# Reshaping a helical minibinder against a nucleotidyltransferase domain

The surface this binder covers has three parts: a loop that sets a valine among charged and polar neighbours, a short strand with the loop leading into it, and a helix carrying an arginine and several acidic side chains. It belongs to a polymerase beta nucleotidyltransferase domain-containing protein from Fusobacteriaceae.

Target sequence: MKFGLKERELDEIKVLYYLFPEIDEIVIFGSRARGDYSRVSDIDIAIKGDVDKIMYKIRDYFEESSIIYTVDVVNYISISNQDFKENIDSEGVIING

Starting design, a minibinder of 91 residues: SRKERVRAMIGIINFQISILERLAEQAKDPTLYDEAIISLKKARRNLQYALAAGDEEGAEKYLAFARRHLAEVQRLLVQIAEQEAREARSQ

Predicted complex (target, then binder):
């Protein structure tokens, strides 16, 4: 079981690559990357790319998707907290299209 | 102010989530509790987006999403109460 998500849910995340060419990389991090998620855990996603101006579109995409969990999306380049960035780098798992 | 009211709502949501998590841990079937927690988390996220919005139109969009999720929470709380009443009668 990848990240505690159904294959369909993973596919809905991967659709971002086709919708937004500005995206270079999608990284799942947090409890679903570590494997210590609960039945109600968020999906934590970091987006790498020149995406600052389209982050609202990415958030709207998830709001309208069939994914039942809350999807927390961050712009990786905009993260100012170095410890947070390092956590994503160490525990994150790249999602390929 | 609106921002103060939104922050107060987030605090209430955090408290509701903690209560529902404890109830879900003790429930025979946690499905309705889990659904309510997820809807509360969606409402909270949209309230946070509303606080961060750069203009009134964006803020109102996110507030509307939050209200829809809170309405779903209310519907689920009714179902939870009905489930708890049924389980109490079967004991």
């Amino acid at each position: 079981m990848k990240f505690g998500l159904k294959e369909r849910e993973l596919d809905e995340i991967k659709v971002l690559y086709y919708l937004f060419p500005e995206i270079d990389e999608i990284v799942i991090f947090g409890s679903r990357a570590r494997g210590d998620y609960s039945r109600v855990s968020d999906i934590d996603i970091a987006i790498k790319g020149d995406v600052d101006k389209i982050m609202y579109k990415i958030r709207d995409y998830f709001e309208e998707s069939s994914i039942i969990y809350t999807v927390d999306v961050v712009n990786y380049i905009s993260i100012s907290n170095q410890d947070f960035k390092e956590n994503i780098d160490s525990e994150g798992v790249i999602i390929n299209g | 102010s609106r921002k103060e009211r939104v922050r107060a709502m987030i605090g209430i949501i955090n408290f509701q989530i903690s209560i529902l998590e404890r109830l879900a841990e003790q429930a025979k079937d946690p499905t309705l509790y889990d659904e309510a927690i997820i809807s509360l988390k969606k409402a909270r996220r949209n309230l946070q987006y509303a606080l961060a919005a750069g203009d009134e139109e964006g803020a109102e969009k996110y507030l509307a999403f939050a209200r829809r999720h809170l309405a779903e929470v209310q519907r689920l709380l009714v179902q939870i109460a009905e489930q708890e009443a049924r389980e109490a009668r079967s004991q």

Nothing here comes from an experiment: the structures and the effects on binding are all computed predictions.

At the start, the binder's second helix runs from target R39 and V40, past target T70 and D72, to target R59. Its third helix faces target D60 and E63. Each variant is made from the best design so far and compared with it. Residues belong to the binder unless marked as the target's.

## 1. R68→K

R68, on the third helix, has no lasting contact with the target. Replacing it with lysine leaves predicted binding about the same, and the starting design stays.

K68 forms a salt bridge with target E63, while K42 loses its packing against target I68. An exposed ion pair may gain little over the contacts both charges already make with water.

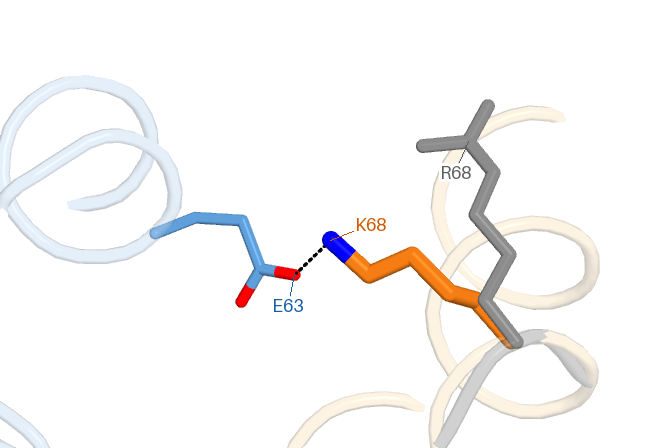
R68→K beside target E63, with the old side chain in gray, the new one in orange and target residues in blue. Each close-up shows one of several predicted models, with close polar atoms joined by dashes; some don't hold up in repeat predictions, and the text doesn't count them.

## 2. A52→E

A52 lies near the end of the second helix and makes no consistent target contact. With glutamate here, the predicted effect is neutral, so the mutation is set aside.

E52 only grazes target R59, and I38 and K42 no longer rest against target I68. The opposite charges suit each other, but perhaps meet too loosely to matter.

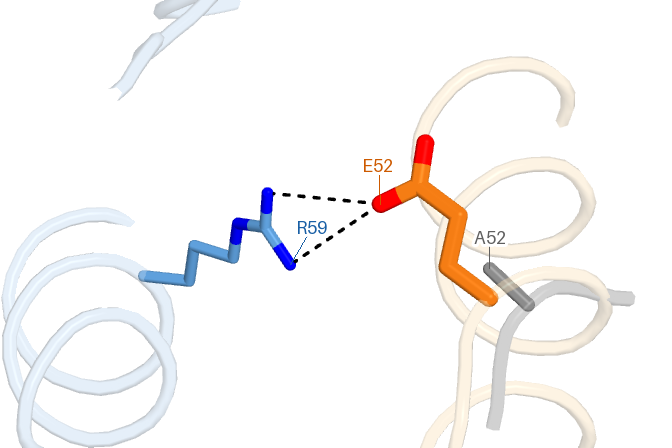
A52→E with target R59.

## 3. K42→M and N46→E

In the middle of the second helix, K42 hydrogen-bonds to the backbone of target I68 and Y69 and also contacts target T70. N46 hydrogen-bonds to target E63. The double variant is predicted to bind much more weakly and is dropped.

It cannot be placed reliably on the target, so its contacts are unknown. Methionine cannot donate lysine's side-chain hydrogen bonds, and glutamate would put a negative charge beside target E63. Either or both could be responsible.

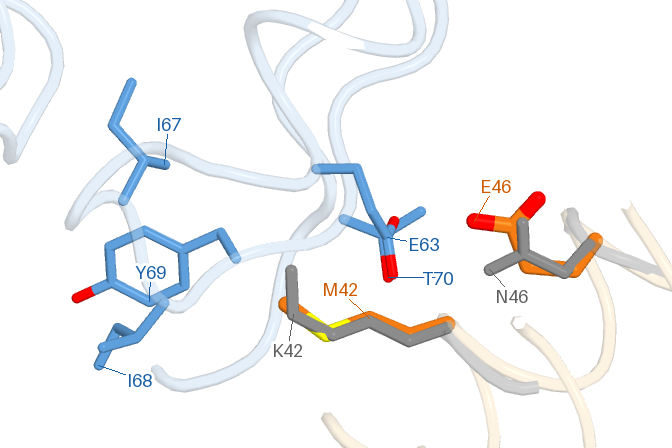
K42→M and N46→E with target E63 and the stretch from I67 to T70.

## 4. K41→L and Y49→F

K41 hydrogen-bonds to the backbone of target V40 and forms a salt bridge with target D42. Two turns along the helix, Y49 lies against target R59. The predicted effect of the pair is negative, and neither mutation is kept.

F49 preserves the contact with target R59, but L41 merely brushes target V40 and T70. Losing the lysine's polar contacts is a plausible cause, although the missing tyrosine hydroxyl may also count.

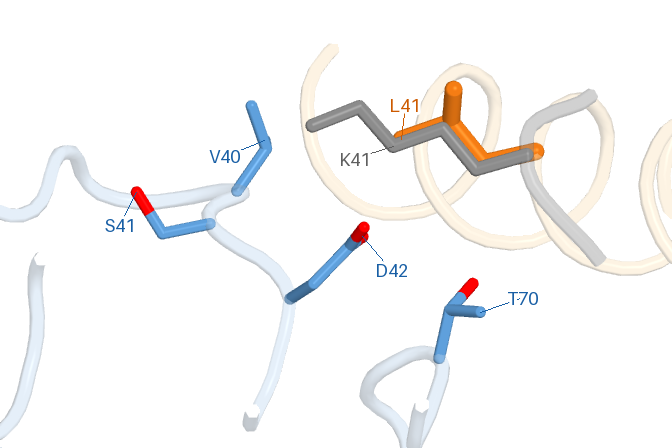
K41→L with target V40, S41, D42 and T70.

## 5. R45→N and R68→K

R45 lies across T70 and D72 of the target strand, forming a salt bridge with the latter, while R68 has no stable partner. This variant is predicted to bind more tightly and becomes the best design so far.

N45 still touches target T70 and adds a hydrogen bond to the backbone of target V71. Y49 gains one to the backbone of target V73, and K68 pairs with target E63. Meanwhile, K41 loses its salt bridge, and I38 and K42 lose their packing with target I68.

Because R68→K alone changes little, R45→N is the likelier source of the gain. A shorter polar side chain may let the helix settle against the strand's backbone.

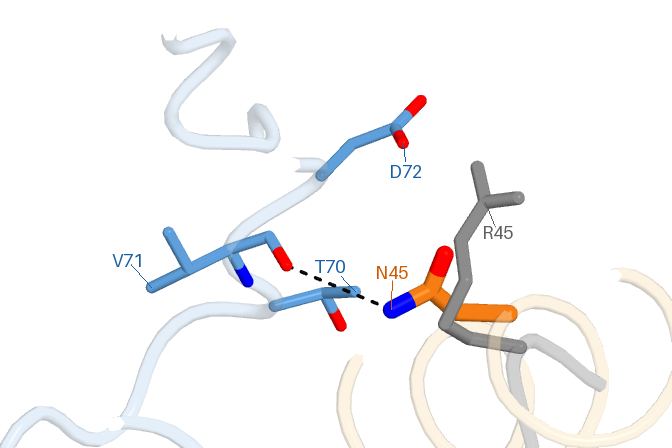
R45→N with target T70, V71 and D72.

## 6. N46→H and Y49→D

N46 hydrogen-bonds to target E63, and Y49 now touches both target R59 and the backbone of target V73. Here the predicted effect is strongly negative, so both original residues stay.

H46 keeps the bond to target E63, but D49 hardly reaches target R59 and makes no bond to target V73. N45 trades its contacts with target T70 and V71 for a bond to target D72. Aspartate is probably too short to do the tyrosine's job, though the histidine may share the blame.

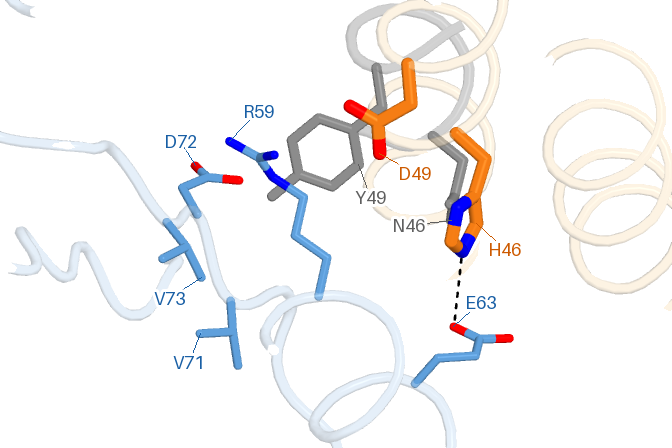
Y49→D and N46→H with target R59, E63 and V71 to V73.

## 7. I37→Y

I37, on the second helix, rests against V40 in the target loop. With tyrosine in its place, the design is predicted to bind more weakly, and the mutation is discarded.

Y37 still meets target V40, but its surroundings shift. T31 replaces P30 against target R39, K41 regains its salt bridge, and I38 and K42 lose contacts with target Y69. The large ring may nudge the helix out of position.

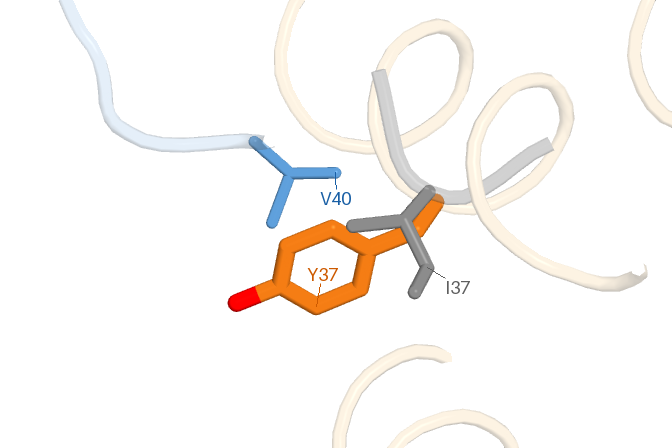
I37→Y with target V40.

## 8. I37→V

The same isoleucine, beside target V40, now becomes one carbon smaller. Predicted binding is essentially unchanged, and I37 remains.

V37 keeps the contact and disturbs nothing else. A compact, branched hydrophobic side chain seems to be enough here.

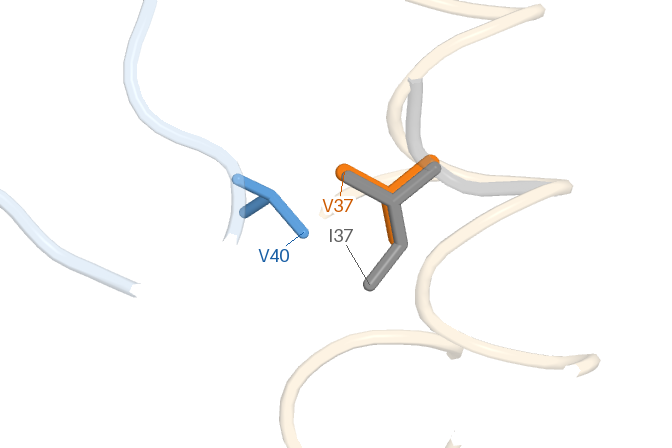
I37→V with target V40.

## 9. K41→Y and K42→Y

Both lysines hydrogen-bond to the target's backbone, K41 at V40 and K42 at I68 and Y69. Two tyrosines give a variant predicted to bind far more weakly, so the lysines stay.

The model offers no trustworthy placement for this binder. Rigid rings are probably poor substitutes for flexible amine-tipped chains that can reach backbone carbonyls. As in variant 3, K42 changes along with a neighbour, so its own share is uncertain.

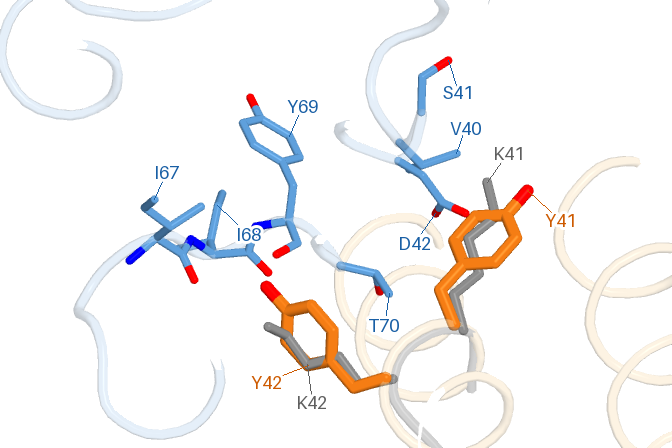
K42→Y and K41→Y laid onto the earlier design's pose, with target V40 to D42 and I67 to T70.

## 10. H69→L

From the third helix, H69 leans against target E63 and hydrogen-bonds to it. Leucine has a negative predicted effect and is not carried forward.

L69 makes no persistent target contact. K42, N45 and Y49 also lose bonds to the backbone of target Y69, V71 and V73, although I38 regains its contact with target I68. The histidine may help hold the whole binder in register, which a nonpolar group facing a carboxylate is unlikely to do.

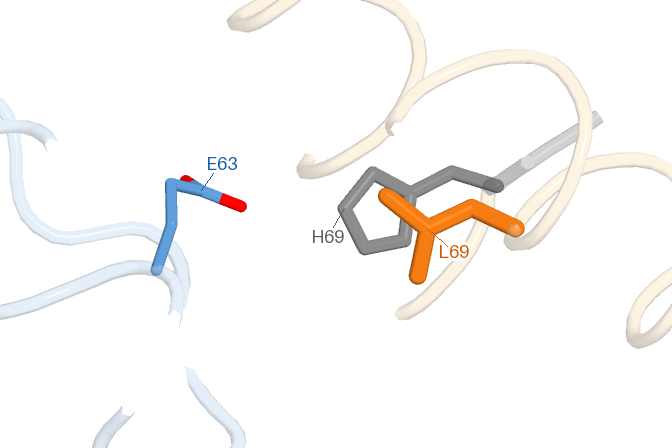
H69→L with target E63.

## 11. F65→Y

F65, one turn from H69, also sits against target E63. Adding a hydroxyl to its ring has a positive predicted effect, making this the best design so far.

Y65 retains that packing and hydrogen-bonds to target D60. Y62 now meets target R59 and K41 meets target T70, while K42 loses its bond to target Y69. The likely advantage is that a ring which already fits gains a donor within reach of an acidic side chain.

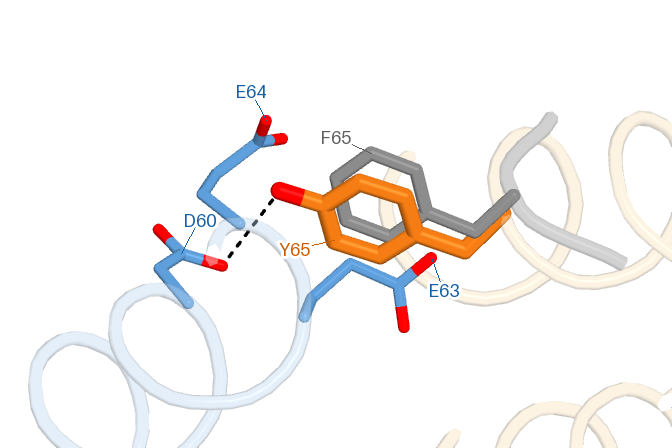
F65→Y with target D60, E63 and E64.

## 12. N45→W

N45 touches target T70 and bonds to the backbone of target V71. The tryptophan variant is predicted to bind much more weakly, and asparagine stays.

W45 lies against target R59 and T70, but the backbone bond is gone. Hydrogen bonds from I38 to target T70 and from K42 to target I68 also disappear, even as packing increases around target I68. The bulky ring probably prevents the close fit that these bonds need.

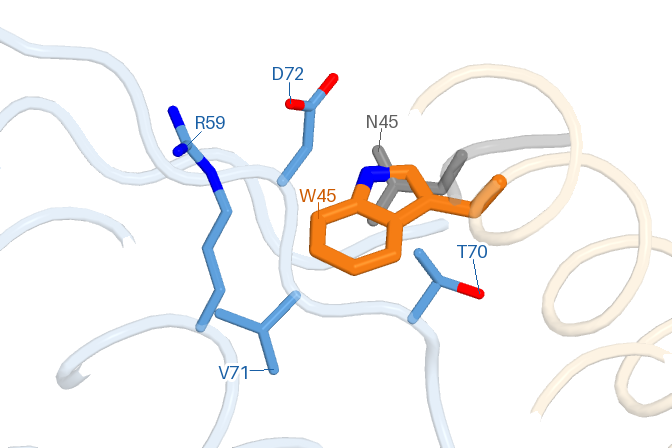
N45→W with target R59, T70, V71 and D72.

## 13. A52→E and K61→R

A52 still has no regular partner, while K61, on the third helix, forms a salt bridge with target D60. Together the mutations have a positive predicted effect, and both enter the best design so far.

E52 now forms a salt bridge with target R59, and R61 leaves target D60 to lie against target Y56. Y65 adds packing with target D60, and K68 loses its salt bridge. A52→E is neutral in variant 2, but the design has changed since then, so the gain could come from either mutation or their combination.

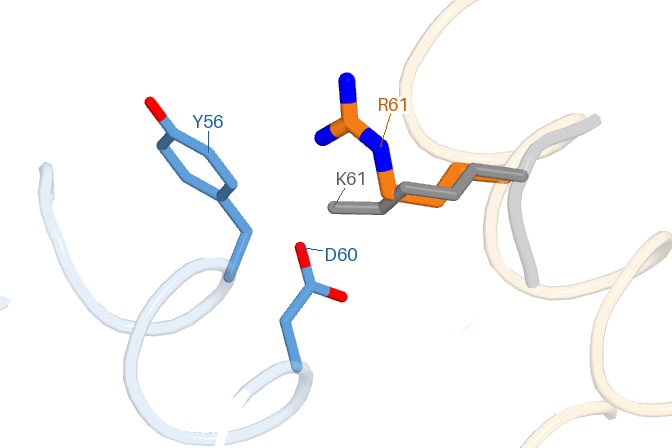
K61→R with target Y56 and D60.

## 14. E35→Q

E35 sits on the second helix without engaging the target. Removing its charge makes no appreciable difference to predicted binding, and E35 is retained.

Q35 stays out of the interface too, which probably explains the result. R61 loses its contact with target Y56, at no evident cost.

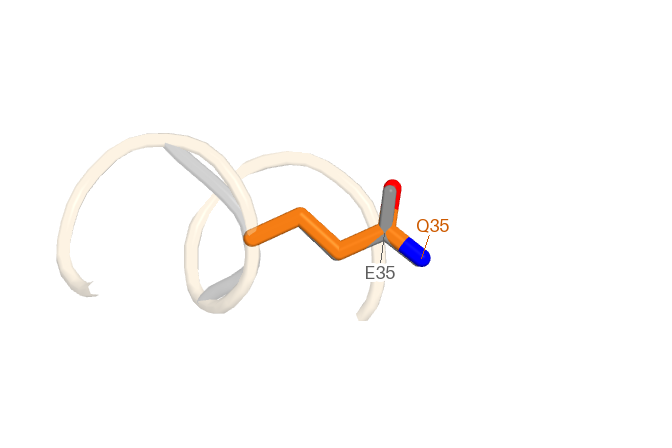
E35→Q, with no target residue near enough to be drawn.

## 15. D55→S and Y62→S

D55, in the loop between the second and third helices, has no steady partner on the target, while Y62 rests against target R59. With serine at both positions, the design is predicted to bind more weakly and is set aside.

Neither serine holds a target contact. Losing the ring beside target R59 is the simplest explanation, but a change in the binder's loop could contribute.

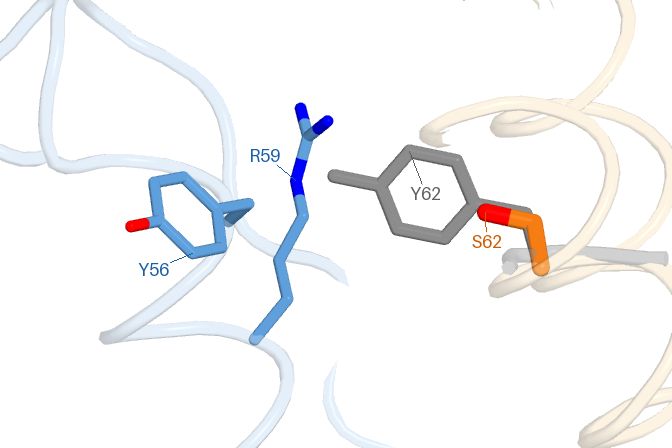
Y62→S with target Y56 and R59.

## 16. R61→L

R61 lies against target Y56. The predicted effect of leucine is roughly neutral, so arginine stays.

L61 has no lasting target contact, and Y65 loses its packing with target D60. As in variant 14, the contact with target Y56 appears dispensable.

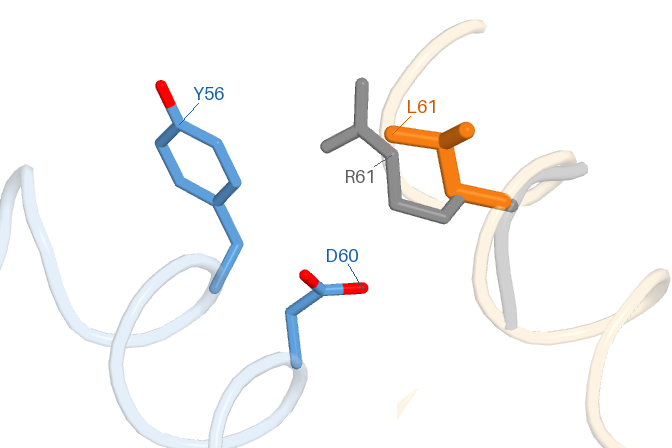
R61→L with target Y56 and D60.

## The final design

The best design overall is variant 13, which carries R45→N, A52→E, K61→R, F65→Y and R68→K. It is predicted to bind much more tightly than the starting design, and its interface is modelled with confidence.

Final sequence: SRKERVRAMIGIINFQISILERLAEQAKDPTLYDEAIISLKKARNNLQYALEAGDEEGAERYLAYARKHLAEVQRLLVQIAEQEAREARSQ

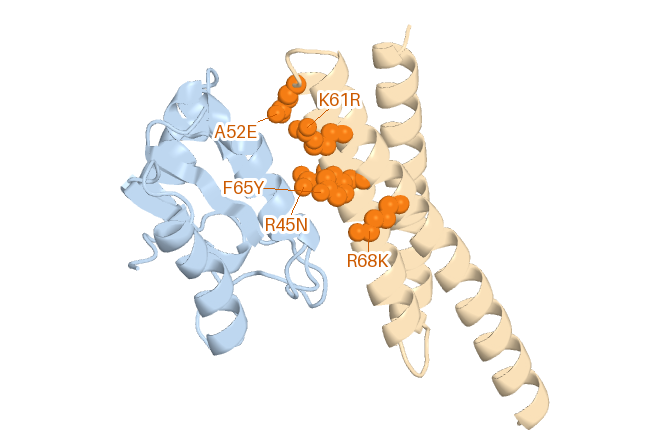
The final complex, with the target in pale blue, the binder in pale orange and side chains that differ from the start as orange spheres.

## What this target wants from a binder

The predictions favor a second helix that hydrogen-bonds to the target's exposed backbone. K41 and K42 reach target V40 and I68, a small polar N45 meets target V71, and Y49 bonds to target V71 and V73 while resting against target R59. Beside target V40, position 37 suits a compact hydrophobic residue, either isoleucine or valine.

On the target helix, they favor hydrogen-bond donors facing the acids: N46 and H69 for target E63, and Y65 for target D60. Target R59 is flanked by the rings of Y49 and Y62 and the charge of E52, although their separate contributions are unresolved. Positions 35, 61 and 68 tolerate the substitutions tried.

The predictions argue against large rings at 37 and 45, a nonpolar side chain at 69, and combinations that remove the central lysines or shrink Y49 or Y62. They also suggest that an extra salt bridge is no guarantee of improvement, and that added packing is a poor trade for hydrogen bonds to the target's backbone.